User: What surface does this nanobody cover on its target, a DUF6314 domain-containing protein from Rhodobacterales?

Target: MLTLADFAGTWRLHRTIEDHLGPPGRFEGVASLRPEGDGLRYREDGVLRLGDGPAMAAHRDYLWHHAGDLIEVRFPDGRPFHAFRPEGCAPGTDHPCGLDLYRVTYDVTAWPAWGTEWVVTGPAKDYRMRSAYRRA

Starting nanobody: QVQLQESGGGLVQAGGSLRLSCAASGNIIDSYDMGWYRQAPGKEREFVAAIFYDDLLIYADSVKGRFTISRDNAKNTVYLQMNSLKPEDTAVYYCASDYPKYWGQGTQVTVSS

Modelled complex:
């Protein structure tokens, strides 16, 4: 089983978005996980394209901490987002928000390559995001 | 039903700063993807910036490094901090949601040389 420290460092990040209600998307960039407090600050920076549209600068941040055997992921303001077990290919905790549902799977079976899949459903949302991480 | 109200527009000198606010009805800012768009006279509406539920922030190339989108979930408000303003940023700025798709009435930003 991996620990929080195993994720530390810089990762090349490729993401695809399969959207049933909008254009498909691609993201290419870099993710970093660096010590902050008693956890890691996750930061990704890159370029997003939707369909044939223009390139858009994109970034996001999360906070990662141990929660027993799990890794908890929070938004930068400290609100909880989800948690996952850093082993095998396993679903993280669901995150309902309003009428939408955010579901994630973490796959560390090919470590140090790892990935996530988000499936998001709601009245105006129906998309799947797959992210692949490789050490930079 | 979502209702959006922009504020904070006005006249500002080139190189200056302005902060736009978008207040939403109900407690929806942390649940909806939100964005800023602008329209200059004689031009089509163009994308400026967006903030998604998962805190992904995206920016048009013309404003990256100068504009910052943010939200305050407690105040149910999305902000656009605009720095290093240029005359080319003169436009009516609109706040918009993704579901249902709603537009605010817009707020005028005028950047004088």
């Amino acid at each position: 089983m991996l620990t929080l420290a195993d994720f530390a460092g810089t990762w090349r990040l490729h993401r695809t978005i399969e959207d049933h209600l909008g254009p498909p998307g691609r993201f290419e960039g870099v993710a970093s996980l660096r010590p902050e407090g008693d956890g890691l600050r996750y930061r990704e920076d890159g370029v997003l394209r939707l369909g044939d549209g223009p390139a858009m600068a994109a970034h996001r941040d999360y906070l990662w901490h141990h929660a027993g055997d799990l890794i908890e992921v929070r938004f930068p303001d400290g609100r909880p987002f989800h948690a996952f077990r850093p082993e095998g290919c396993a679903p993280g905790t669901d995150h309902p928000c309003g009428l939408d549902l955010y579901r994630v799977t973490y796959d560390v079976t090919a470590w140090p390559a790892w990935g996530t899949e988000w499936v998001v459903t709601g009245p105006a949302k129906d998309y799947r995001m797959r992210s692949a991480y490789r050490r930079a | 039903q979502v209702q959006l109200q922009e504020s904070g527009g006005g006249l500002v000198q080139a190189g200056g700063s302005l902060r736009l606010s978008c207040a939403a009805s109900g407690n929806i800012i942390d649940s909806y993807d939100m964005g800023w768009y602008r329209q200059a006279p004689g031009k089509e509406r163009e994308f400026v910036a967006a903030i998604f539920y998962d805190d992904l922030l995206i920016y048009a190339d013309s404003v990256k490094g100068r504009f910052t989108i943010s939200r305050d979930n407690a105040k149910n408000t999305v902000y656009l901090q605009m720095n290093s303003l240029k005359p080319e940023d003169t436009a009516v700025y609109y706040c918009a949601s993704d579901y249902p798709k709603y537009w605010g009435q817009g707020t005028q930003v005028t950047v004088s040389s």

Advisor: It covers mostly β-strands, where aromatic and aliphatic side chains mix with charged ones, and does so chiefly through CDR2. All structures and outcomes here are computed, with no experiment behind them. Numbering is sequential along each chain, not by an antibody scheme.

User: What does Tyr53→Asp do in CDR2? The tyrosine lies against target Phe75, His95, Cys97 and Tyr102, hydrogen-bonding to His95.

Advisor: Predicted binding improves, and this becomes the parent sequence. Asp53 hydrogen-bonds to target Tyr102 and forms a salt bridge with Lys125, which probably outweighs repulsion from nearby Asp100.

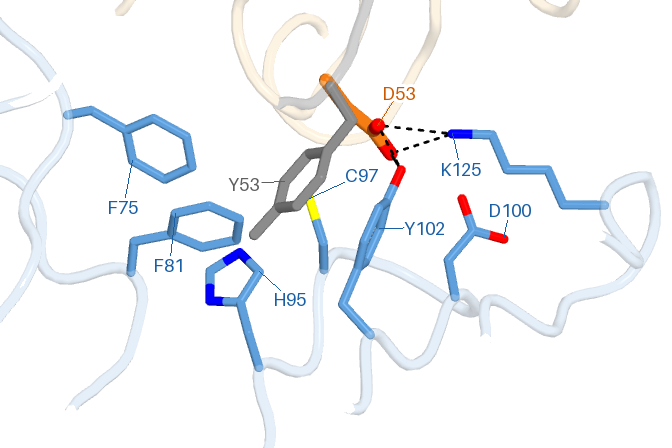
Tyr53→Asp, old side chain gray and new orange, with target Asp100, Tyr102 and Lys125 in blue. These views use one predicted model apiece and draw its polar contacts as dashes; the text goes by what most predictions agree on, which may be fewer bonds.

User: And Leu56→Tyr with Leu57→Phe? Leu56 touches target Arg60, while Leu57 pairs backbones with target His59.

Advisor: The calculation disfavors the pair. Phe57 keeps the pairing, and Tyr56 adds target Ala58, His59 and a hydrogen bond to Arg15, so the contacts don't readily explain the loss.

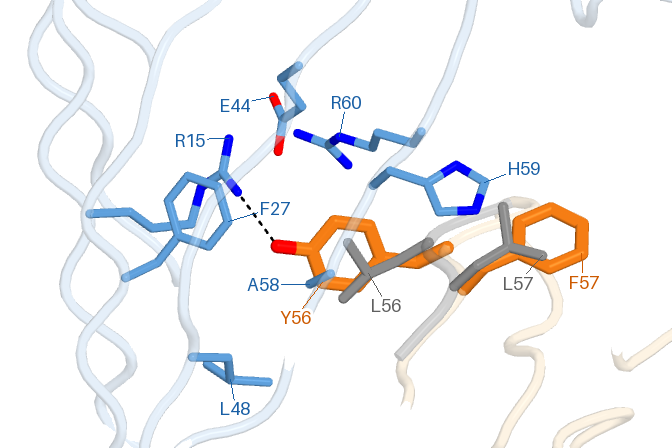
Leu56→Tyr and Leu57→Phe near target Arg15, His59 and Arg60.

User: What about Asp53→Trp with Leu57→Ile, changing the partners of target Lys125 and His59?

Advisor: Predicted binding is stronger, and both are kept. Trp53 reaches target Phe81, His95, Tyr102, Trp118, Val120 and Met129 and hydrogen-bonds to Tyr127, while Ile57 preserves leucine's contacts. Filling this aromatic pocket plausibly helps, though neither replacement is isolated here.

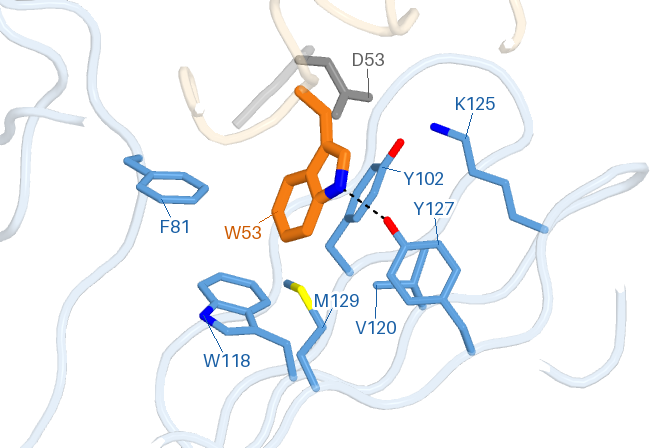
Asp53→Trp among target Phe81, Trp118 and Tyr127.

User: In CDR3, Tyr99 has no lasting target contact. How does Tyr99→Arg fare?

Advisor: Predicted binding is essentially unchanged, so the parent sequence stays. Arg99 pairs with target Asp19 and touches Leu21, but desolvating the charges may cancel the benefit.

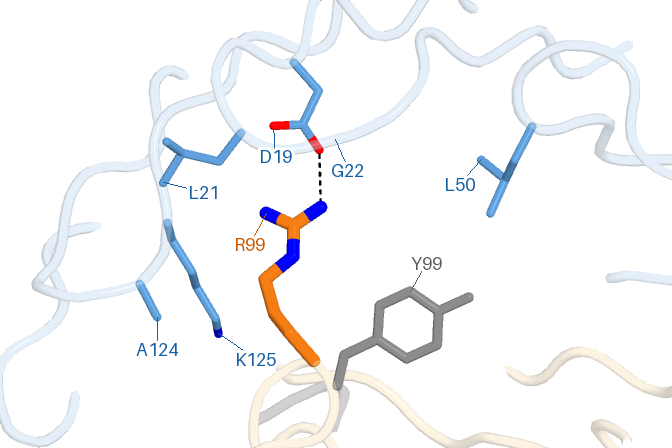
Tyr99→Arg near target Asp19 and Leu21.

User: Suppose Asp33→Glu, Trp53→Tyr and Asp55→Val come together. CDR1's Asp33 pairs with target Lys125, Trp53 occupies the pocket, and Asp55 rests on target Phe75.

Advisor: This variant is far less likely to bind, by the model. Glu33 keeps the salt bridge and Val55 adds target Tyr62 and Pro76, but Tyr53 loses much of the pocket. No single replacement can be blamed.

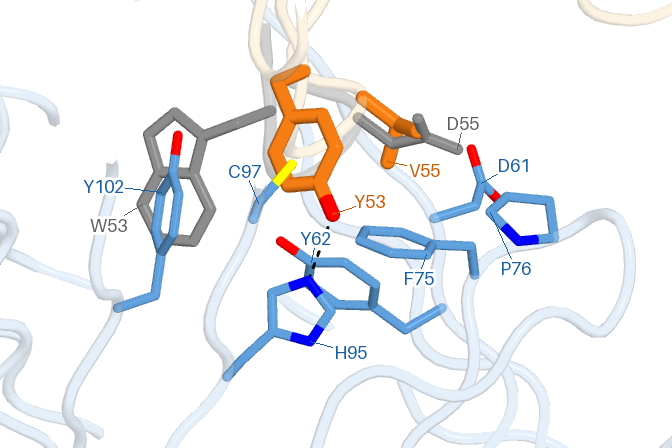
Trp53→Tyr and Asp55→Val near target Tyr62, Phe75 and His95.

User: And Asp30→Gly, where CDR1 just grazes target Cys97?

Advisor: The calculation is indifferent, and Asp30 stays. Glycine grazes the same residue, suggesting the side chain contributes little.

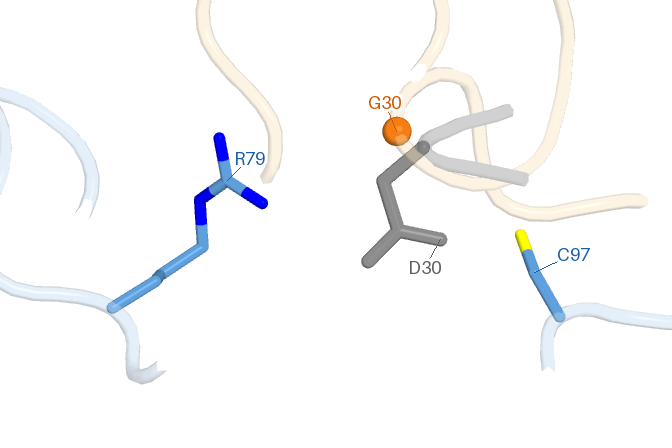
Asp30→Gly near target Arg79 and Cys97.

User: Its neighbor Ile29 has no regular partner on the target. What of Ile29→Val?

Advisor: Predicted binding holds level, so isoleucine remains. Valine also makes no steady contact, which probably explains why.

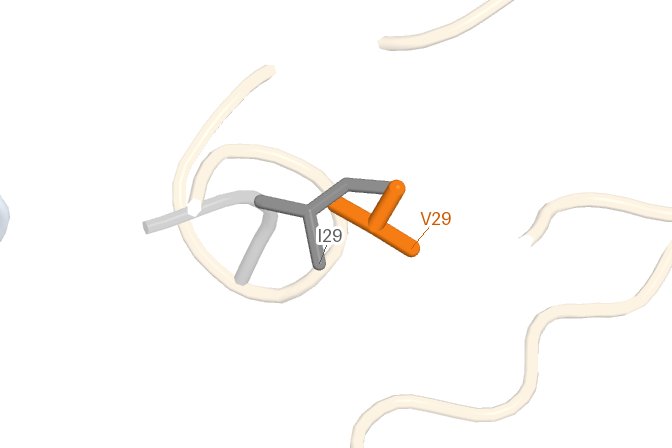
Ile29→Val, with no target residue close enough to draw.

User: How about Ser31→Gly with Leu56→Asp? Ser31 lacks a steady contact, while Leu56 lies against target His59 and Arg60.

Advisor: Predicted binding is much weaker, and the nanobody cannot be placed reliably. A charge may be costly where leucine packed, though glycine could also loosen CDR1.

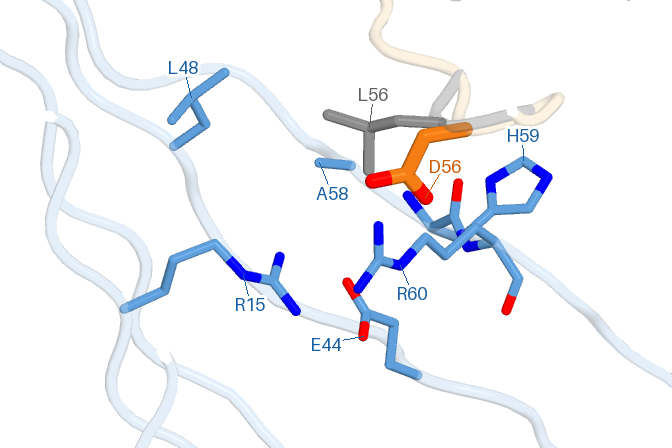
Leu56→Asp laid onto the parent sequence's pose, near target Glu44, His59 and Arg60.

User: What happens with Trp53→Val in the pocket and Ile57→Phe beside target His59?

Advisor: The model rates them about equal to the parent sequence, which stays. Val53 touches only target Cys97 and Tyr102, and Phe57 keeps the backbone pairing. The contacts don't explain this tolerance, but filling the pocket appears optional.

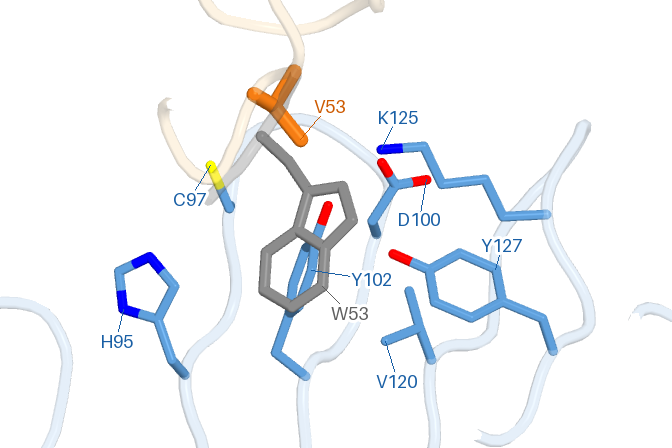
Trp53→Val near target Cys97 and Tyr102.

User: And Asp33→Gln alone, at the salt bridge to target Lys125?

Advisor: Predicted binding is reduced. Gln33 holds no target contact, and the lost charge pair is the likely cause, even though binder Tyr32 and Trp53 gain packing against target Tyr127.

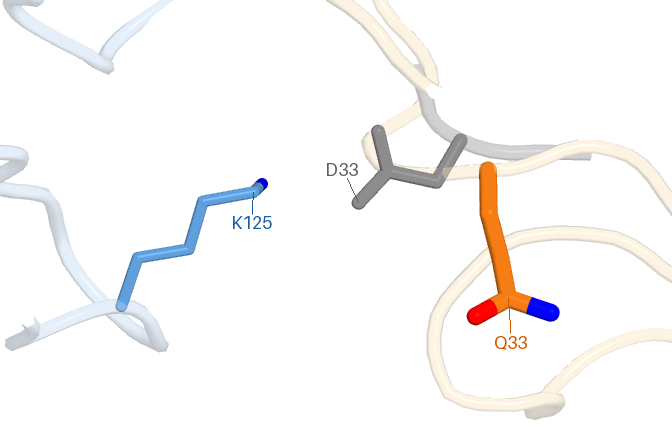
Asp33→Gln beside target Lys125.

User: What about Asp54→Ile? This CDR2 aspartate pairs with target Arg60, touches Phe81 and has a backbone hydrogen bond to Tyr62.

Advisor: The calculation strongly disfavors it. Only the backbone bond survives, suggesting that target Arg60 needs an acidic partner here.

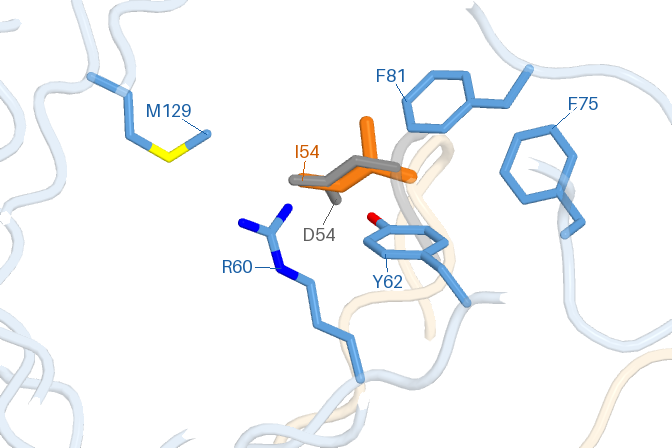
Asp54→Ile near target Arg60, Tyr62 and Phe81.

User: Consider Asp55→Glu, Ile58→Trp and Tyr99→Phe. Asp55 touches target Phe75, Ile58 meets target Leu48, Met56 and Ala58, and Tyr99 has no steady partner.

Advisor: Predicted binding falls sharply. Glu55 gains a salt bridge to target Arg79, Trp58 adds target Leu50, and Phe99 stays unengaged. Tryptophan may be too bulky for that hydrophobic patch, but the contacts don't identify a cause.

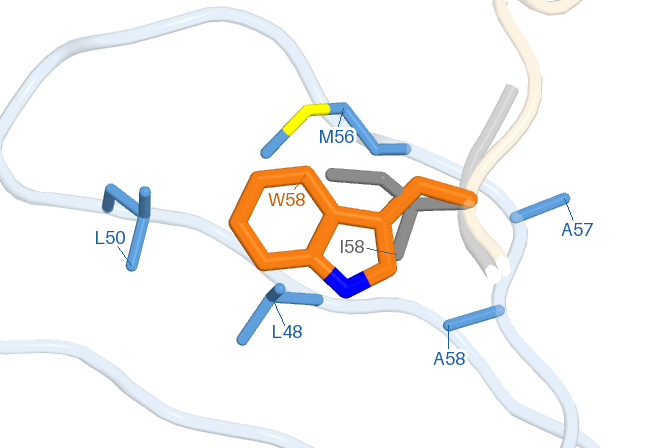
Ile58→Trp near target Leu48, Leu50 and Met56.

User: And Phe52→Leu in CDR2 with Tyr99→Arg and Pro100→Gly in CDR3? None of the old residues consistently touches the target.

Advisor: This variant is more likely to bind, by the model, and becomes the parent sequence. Arg99 pairs with target Asp19, while binder Asp33 loses its salt bridge. Arginine alone makes no clear difference, so the other replacements probably matter, perhaps by letting the loops settle differently.

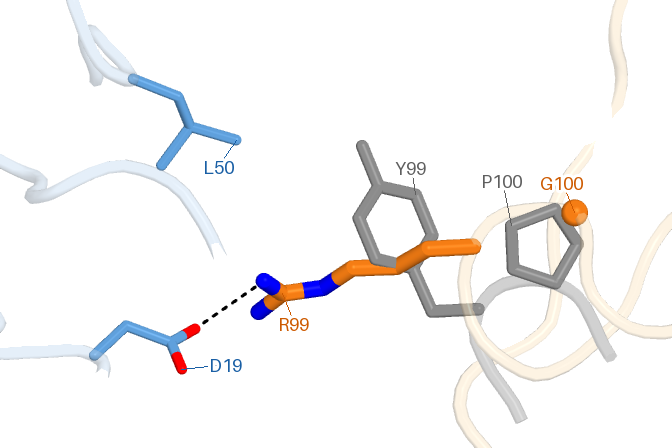
Tyr99→Arg and Pro100→Gly with target Asp19 and Leu50.

User: Binder Asp30 still brushes target Cys97. What does Asp30→Ser do?

Advisor: Predicted binding is about the same, and serine is not adopted. It only skims target Arg79, again suggesting a peripheral position.

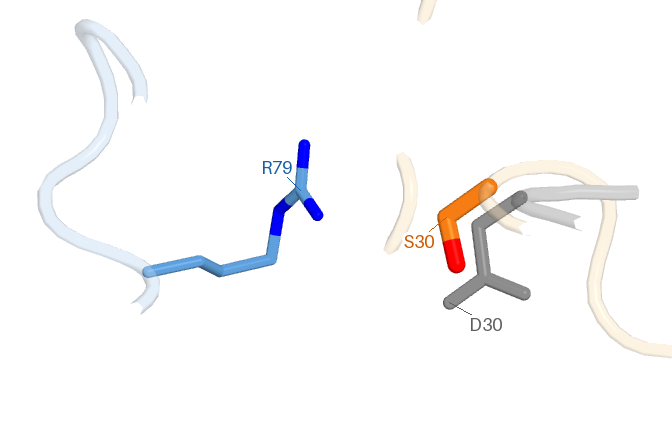
Asp30→Ser near target Arg79.

User: What of Asp33→Pro with Asp54→Lys? Asp33 now hardly reaches target Lys125, and Asp54 still pairs with target Arg60.

Advisor: By the model, binding is far less likely, and no dependable pose emerges. Lys54 would probably repel target Arg60, and proline may also distort the binder's backbone.

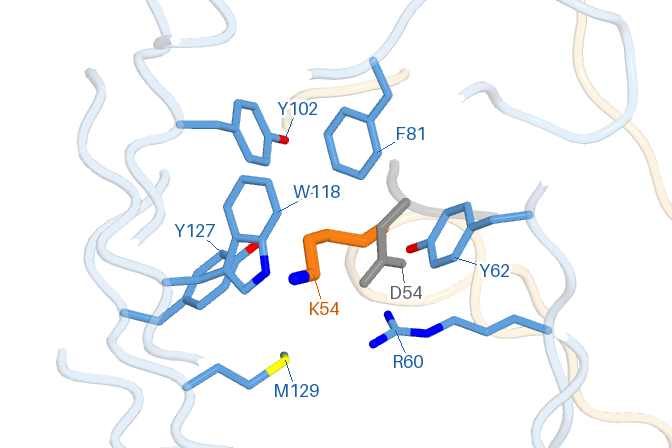
Asp54→Lys near target Arg60 and Tyr62.

User: And Ile57→Leu, at the backbone pairing with target His59?

Advisor: The calculation has no clear preference, so Ile57 stays. Leucine keeps the pairing, presumably because it depends little on the side chain, and binder Asp33 regains its salt bridge.

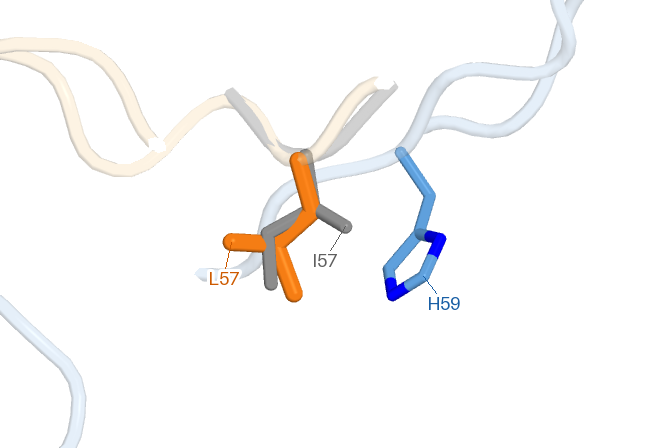
Ile57→Leu beside target His59.

User: Which design is best overall?

Advisor: The model favors this sequence: QVQLQESGGGLVQAGGSLRLSCAASGNIIDSYDMGWYRQAPGKEREFVAAILWDDLIIYADSVKGRFTISRDNAKNTVYLQMNSLKPEDTAVYYCASDRGKYWGQGTQVTVSS

It carries Phe52→Leu, Tyr53→Trp, Leu57→Ile, Tyr99→Arg and Pro100→Gly. Its predicted binding is far stronger than the starting nanobody's, and its interface is modelled with confidence.

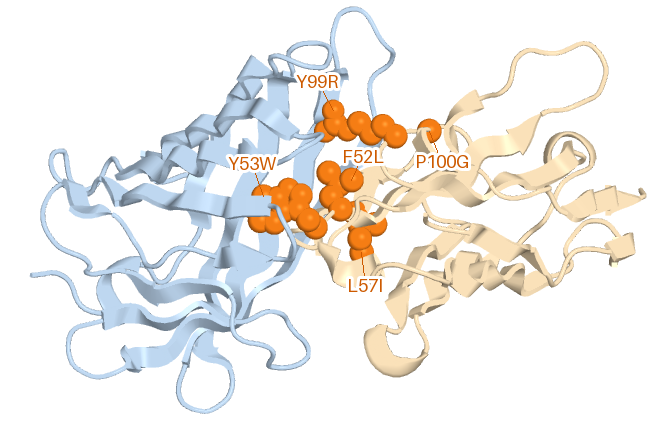
The final complex, target pale blue and binder pale orange, with side chains that differ from the start as orange spheres.

User: What does this target want from a binder?

Advisor: The predictions favor a CDR2 whose backbone at positions 57 and 59 pairs with target His59 and Ala57, with binder Asp54 facing target Arg60. They favor medium-sized aliphatic side chains at binder positions 56 and 58, though that evidence comes from combined replacements. At binder position 53, tryptophan suits the aromatic pocket, yet aspartate beats tyrosine and valine is tolerated alongside Phe57.

Binder Arg99 is favored together with Leu52 and Gly100, and Asp33 is preferred over glutamine, although its salt bridge is not always present. Positions 29 and 30 seem to matter little. The predictions argue most clearly against losing the acid at 54, and more tentatively against aspartate at 56 or large aromatics at 56 and 58.